A nanobody against a DUF3107 domain-containing protein

The binder, a nanobody of 117 residues, covers a mixed surface on a DUF3107 domain-containing protein from Actinomycetes: one face of a helix, the loop that follows it, and a second helical segment leading into a strand.

Target sequence: MEVKIGVSESSRELVVNSAQSPAEVEALVSTAFAGKDGVLSLEDEKGRKFLIQTAKVSYVEIGPSDPRKVGFATT

Starting binder sequence: QLQLVESGGGLVQAGGSMRLSCAASGFEGILVTGWHRQAPGKQRELVAKIGGGNTLYDDSVKGRFTISRDNTKNTVYLQMNSLKVEDTAVYYCAALWFRDGVFRMYWGQGTQVTVSS

Modelled complex:
Amino acid sequence: MEVKIGVSESSRELVVNSAQSPAEVEALVSTAFAGKDGVLSLEDEKGRKFLIQTAKVSYVEIGPSDPRKVGFATT
Amino acid sequence: QLQLVESGGGLVQAGGSMRLSCAASGFEGILVTGWHRQAPGKQRELVAKIGGGNTLYDDSVKGRFTISRDNTKNTVYLQMNSLKVEDTAVYYCAALWFRDGVFRMYWGQGTQVTVSS
Repeated sequence: MEVKIGVSESSRELVVNSAQSPAEVEALVSTAFAGKDGVLSLEDEKGRKFLIQTAKVSYVEIGPSDPRKVGFATT
Repeated sequence: QLQLVESGGGLVQAGGSMRLSCAASGFEGILVTGWHRQAPGKQRELVAKIGGGNTLYDDSVKGRFTISRDNTKNTVYLQMNSLKVEDTAVYYCAALWFRDGVFRMYWGQGTQVTVSS
């Protein structure tokens, strides 16, 4: 499922295709923002890590719901 | 309109005390709130935060600053004691809000704290 991350001072949106559930990602984001190190770390389906300072994050949007079709994308 | 409004900043002598307030209006479901500061020519740094059942302080302020939250007023406070010249900075309130699958980070406009010797 997609996790979209808006970064301060940038119009670019990061998109992470996570293999984790929405609930797992919600807990991971909550923990990162509550934690001392101030780094959000997400991993995509291929094991690639995305590291972002929490102070630079404008928003994190956790996965769109589409109960009919998921993963039916042409790309 | 979702807003964070800081108050309480100003000029204080070293060794003195000051209390900052950050009132959140239009918010329900604030998860983490806190204070950051930015001294001239430096990057913004965490001072203290509260949420998720925890409080955290930067080592430079531990024992001198106390963060607290009044959930009935959606207001977070920073009590600053034993102030040092090095505490001079713009202090920003920040809040993490979560609704409908979206986390959003909100920042106040900042309040100047100046500690003179």

The structures are computer models, so every effect on binding is predicted rather than measured. Numbering runs sequentially along each chain and follows no antibody scheme.

At the start, the binder's CDR3 lies along the target strand, with Gly101, Phe103 and Met105 forming backbone hydrogen bonds to target Ile62, Val60 and Ser58, respectively. CDR1 and CDR2 meet the end of the helix and the loop, from target Phe33 to Lys36. Each design is made from, and compared with, the template, meaning the best design so far.

(1) Should the binder carry K49V, its predicted affinity for the target falls sharply. In the template, Lys49 of CDR2 hydrogen-bonds to the backbone of target Phe33 and Gly35 and rests against Ala34. Valine is short and has no side-chain donor, which may explain the loss, although the variant cannot be placed reliably on the target.

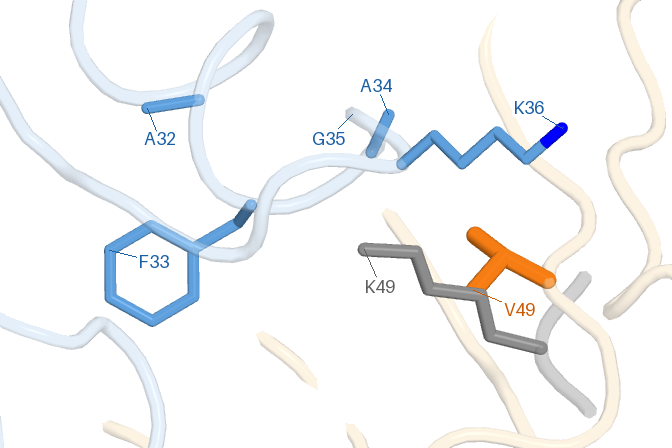
K49V near target Ala32 to Lys36, with the old side chain in gray, the new one in orange and target residues in blue. The close-ups each come from a single predicted structure, whose polar contacts are dashed; the text goes by what most predictions agree on, which may be fewer bonds.

(2) The L96Q variant is predicted to bind far less strongly than the template. Leu96 of CDR3 sits against target Phe33, whereas the glutamine variant yields no dependable model of the complex. A polar amide is probably a poor substitute for leucine beside this aromatic ring.

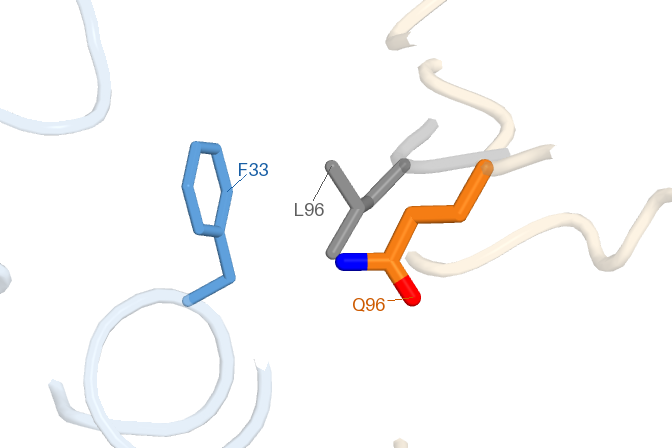
L96Q beside target Phe33.

(3) Relative to the template, R104S seems to disfavor complex formation in the models. Arginine and serine at this CDR3 position both only graze target Ser58 and Tyr59, so the contacts do not explain the decline.

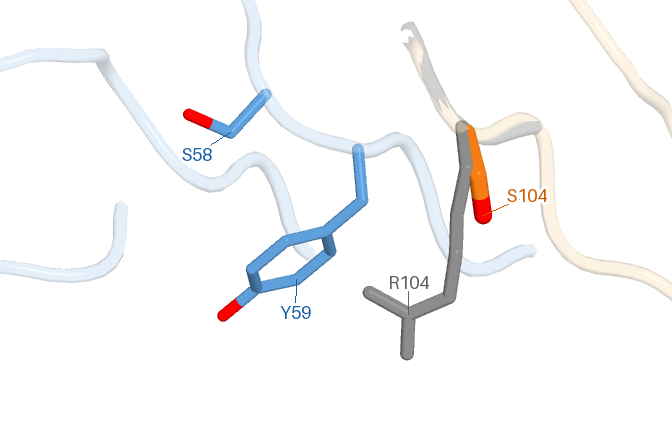
R104S with target Ser58 and Tyr59.

(4) In predicted binding, the K49W variant underperforms the template by a wide margin. Tryptophan loses the lysine's hydrogen bonds and merely brushes target Phe33, suggesting that its bulky ring cannot bring a donor to the same spot. Binder Arg104 gains contact with target Tyr59, without making up the loss.

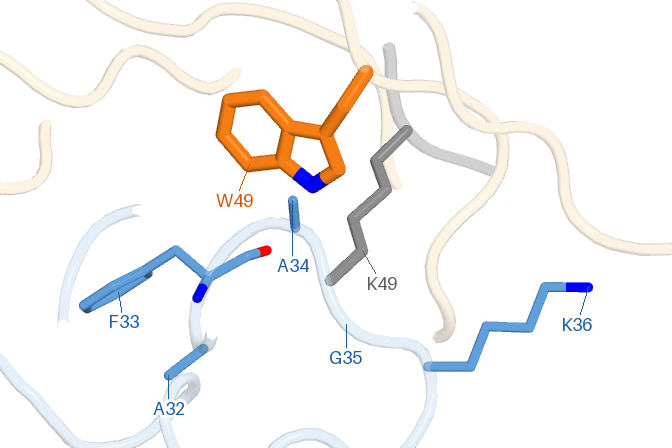
K49W and the target stretch from Ala32 to Lys36.

(5) The F98R mutant is expected to bind the target much less avidly than the template. Phe98 of CDR3 lies against Glu26 on the target helix. Arginine could in principle pair with that glutamate, but no credible bound arrangement emerges, so the ring's packing may matter more than an opposite charge.

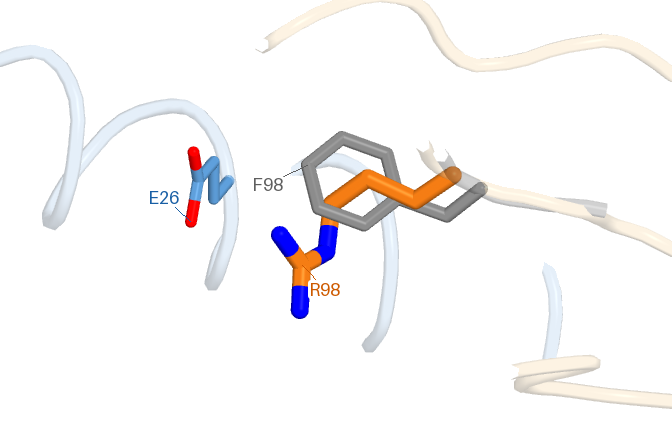
F98R beside target Glu26.

(6) Should the binder carry V32I, its computed affinity rises. Val32 of CDR1 contacts target Ala34, and isoleucine keeps that contact while also reaching Phe33. The added carbon probably extends the nonpolar packing at the end of the helix. This design becomes the template.

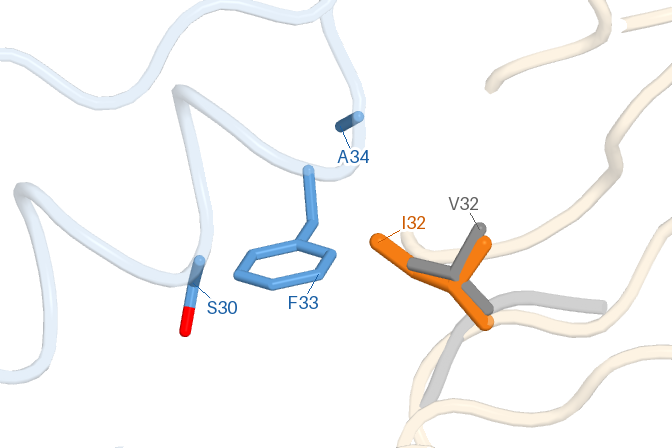
V32I with target Ser30, Phe33 and Ala34.

(7) The K49S variant is predicted to bind much less strongly than the new template. The hydrogen bonds to target Phe33 and Gly35 disappear, leaving only a glancing contact with Ala34. Serine is polar but appears too short to reach the target backbone.

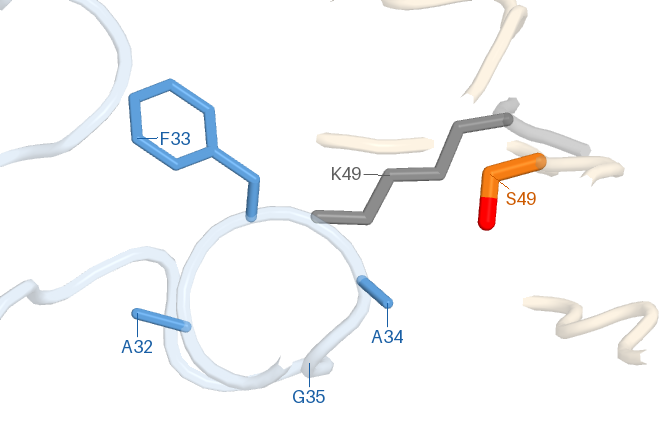
K49S near target Ala32 to Gly35.

(8) Relative to the template, K49L is predicted to disfavor complex formation. Leucine preserves the packing against target Ala34, perhaps explaining why this decline is milder than those with valine, tryptophan or serine. Its side chain cannot, however, replace the lysine's hydrogen bonds.

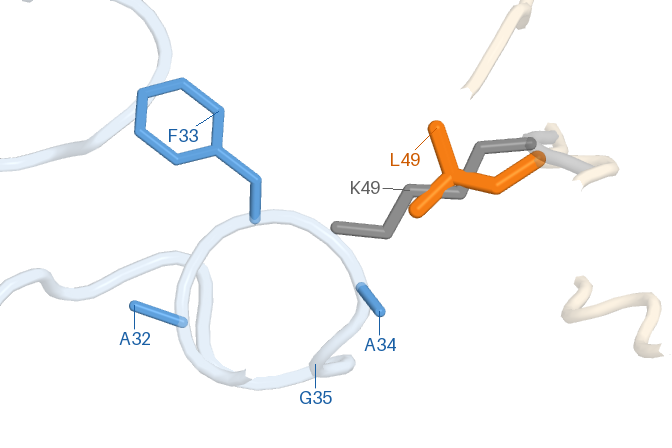
K49L near target Ala32 to Gly35.

(9) The M105H variant outperforms the template in modeled binding. Like methionine, histidine at this CDR3 position lies against target Phe33 and Ser58 and keeps the backbone pairing with Ser58. It trades packing on target Val57 for hydrogen bonds to the backbone of Thr54 and Val57. Elsewhere, packing is lost between binder Lys49 and target Ala34, and between binder Leu56 and target Gly35. A compact ring with a polar group may suit this site better than a flexible chain. The template now carries V32I+M105H.

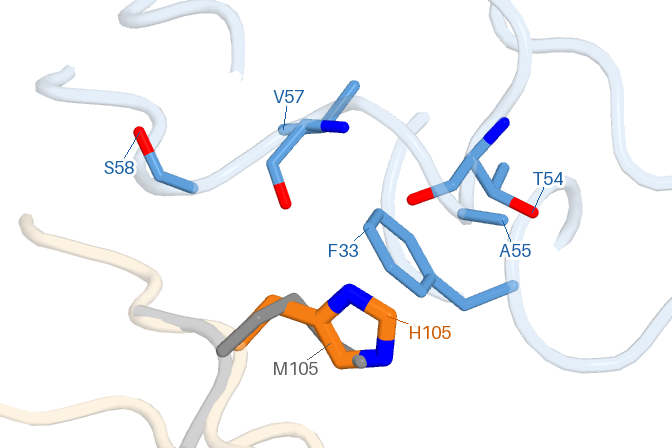
M105H among target Phe33, Thr54, Ala55, Val57 and Ser58.

(10) The L96W mutant is expected to bind far less avidly than the template. With tryptophan replacing the leucine that meets target Phe33, the binder has no well-defined position on the target. Taken with L96Q, this suggests that the site needs moderate size as well as nonpolar character.

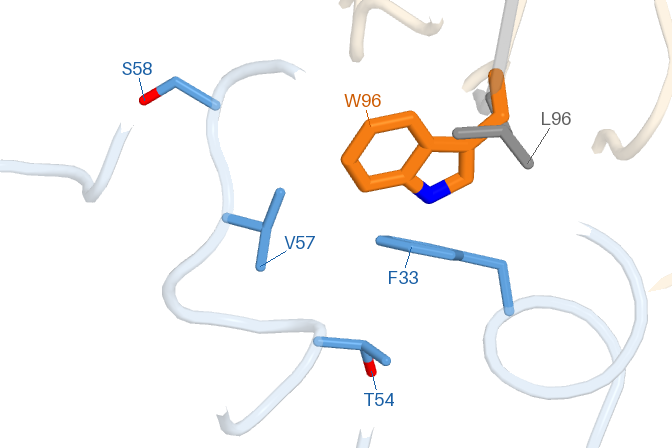
L96W with target Phe33, Thr54, Val57 and Ser58.

(11) Should the binder carry W97H, its predicted affinity rises. Neither residue at this CDR3 position touches the target consistently, so direct contacts do not account for the gain. An effect on the shape of the loop is possible but unproven. The template becomes V32I+W97H+M105H.

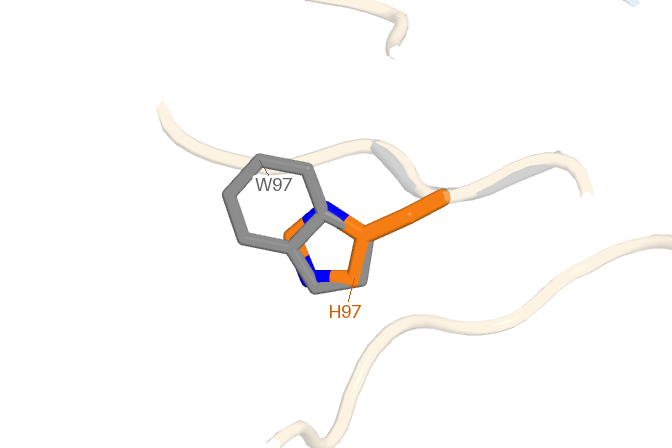
W97H, with no target residue close enough to be drawn.

(12) The F98V variant is computed to bind less strongly than the template. Phenylalanine reaches target Glu26, while valine makes no lasting contact with the target. Hydrophobicity alone seems insufficient here without the ring's reach.

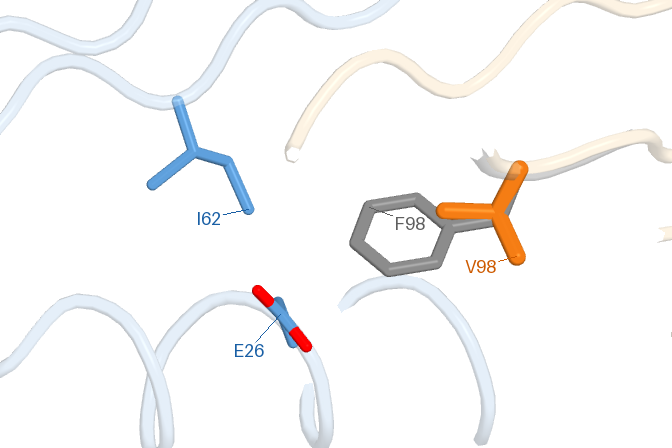
F98V with target Glu26 and Ile62.

(13) Relative to the template, K49H seems to leave predicted complex formation about unchanged. Histidine retains the hydrogen bond to the backbone of target Phe33 but loses the one to Gly35. Every poorer variant at this position lacks a modeled bond to Phe33, which suggests that this is the important one. The template keeps Lys49.

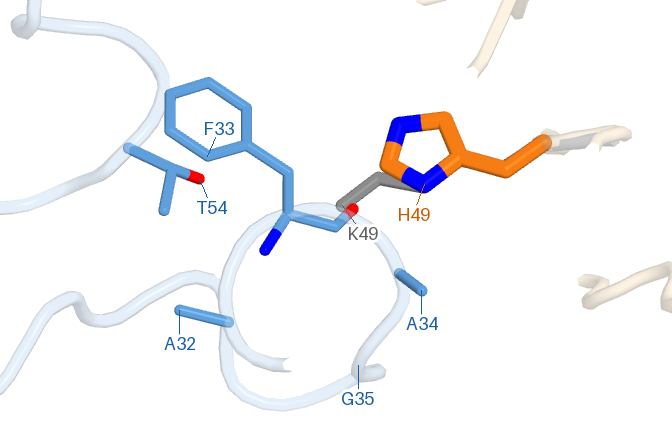
K49H with target Ala32 to Gly35 and Thr54.

(14) The H105Y variant's predicted binding roughly parallels that of the template. Tyrosine keeps the contact with target Phe33 and the backbone pairing with Ser58, but gives up the packing on Ser58 and the hydrogen bonds to Thr54 and Val57. Those bonds therefore look dispensable, and histidine's advantage over methionine may owe more to ring shape. His105 stays in the template.

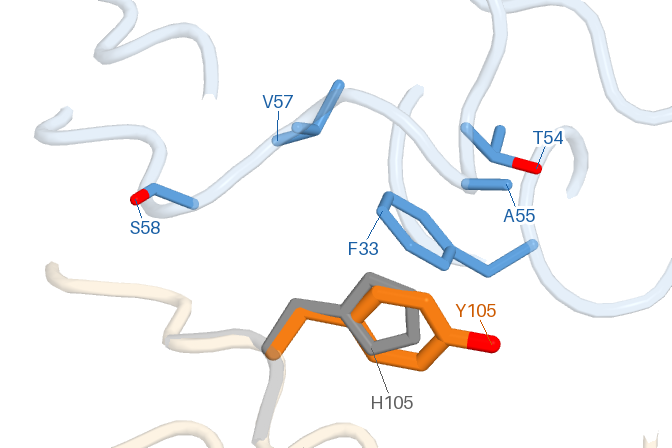
H105Y among target Phe33, Thr54, Ala55, Val57 and Ser58.

(15) The F103W mutant is expected to bind much less avidly than the template. Phe103 of CDR3 bridges the target helix, at Glu26 and Val29, and the strand, at Val60 and Ile62. The variant gives no trustworthy complex. The larger ring plausibly overfills this space and disturbs the backbone pairing with target Val60.

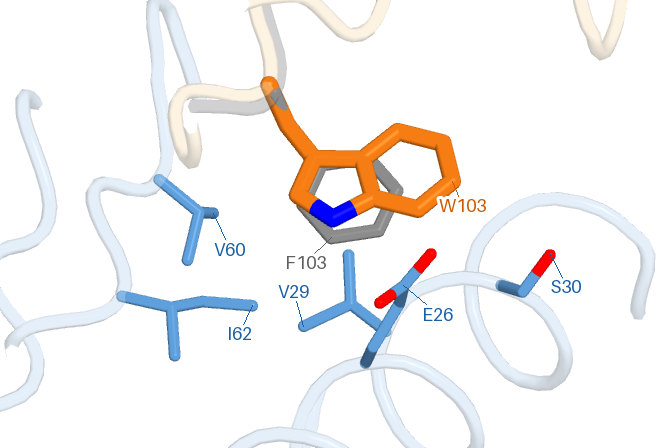
F103W among target Glu26, Val29, Ser30, Val60 and Ile62.

(16) Should the binder carry H105W, its computed affinity falls steeply. Tryptophan keeps the same contacts with target Phe33 and Ser58 as tyrosine does, so losing histidine's hydrogen bonds is unlikely to be the whole cause. Binder framework residue Trp107 also loses contact with target Ala55, while binder Phe103 and Arg104 gain contacts with target Ser30 and Tyr59, respectively. These shifts suggest that the fused ring is too large and displaces the binder. The template is unchanged.

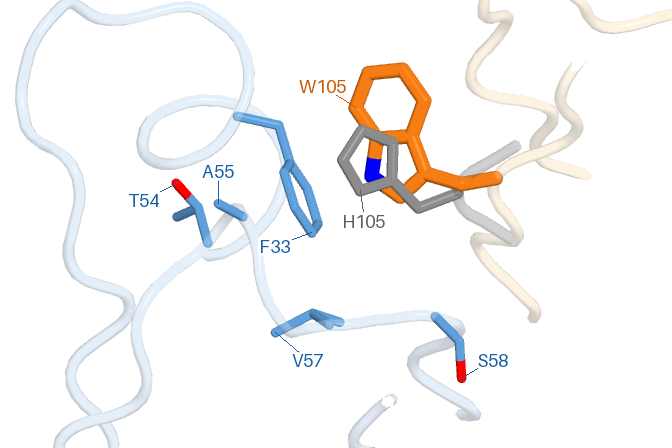
H105W among target Phe33, Thr54, Ala55, Val57 and Ser58.

The best design overall is V32I+W97H+M105H. It is predicted to bind far better than the starting binder, and its interface is modeled with confidence.

Final binder sequence: QLQLVESGGGLVQAGGSMRLSCAASGFEGILITGWHRQAPGKQRELVAKIGGGNTLYDDSVKGRFTISRDNTKNTVYLQMNSLKVEDTAVYYCAALHFRDGVFRHYWGQGTQVTVSS

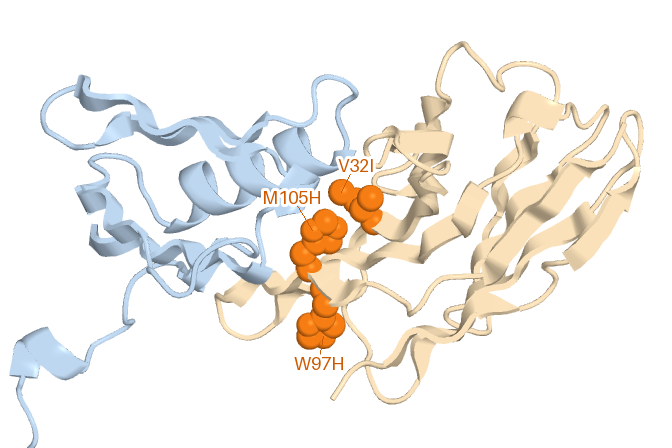
The whole final complex, with the target in pale blue, the binder in pale orange and the side chains of V32I+W97H+M105H as orange spheres.

The predictions favor a binder whose CDR3 pairs with the target strand from Ser58 to Ile62, with binder Phe103 set between helix and strand and binder Phe98 against target Glu26. Around target Phe33, they favor isoleucine at binder position 32, leucine at 96 and a single ring, histidine or tyrosine, at 105. Binder position 49 does best with lysine or histidine, both of which hydrogen-bond to the Phe33 backbone. Binder His97 and Arg104 are also preferred, for reasons the contacts leave open. In the final model, target Lys36 meets binder Leu56, the Tyr57 backbone and, through a salt bridge, Asp59, although no design tests these positions.

The predictions argue against tryptophan at binder positions 49, 96, 103 and 105, short or purely nonpolar side chains at 49, glutamine at 96, and arginine or valine at 98. This surface appears to reward closely sized side chains and a well-placed hydrogen bond more than sheer bulk.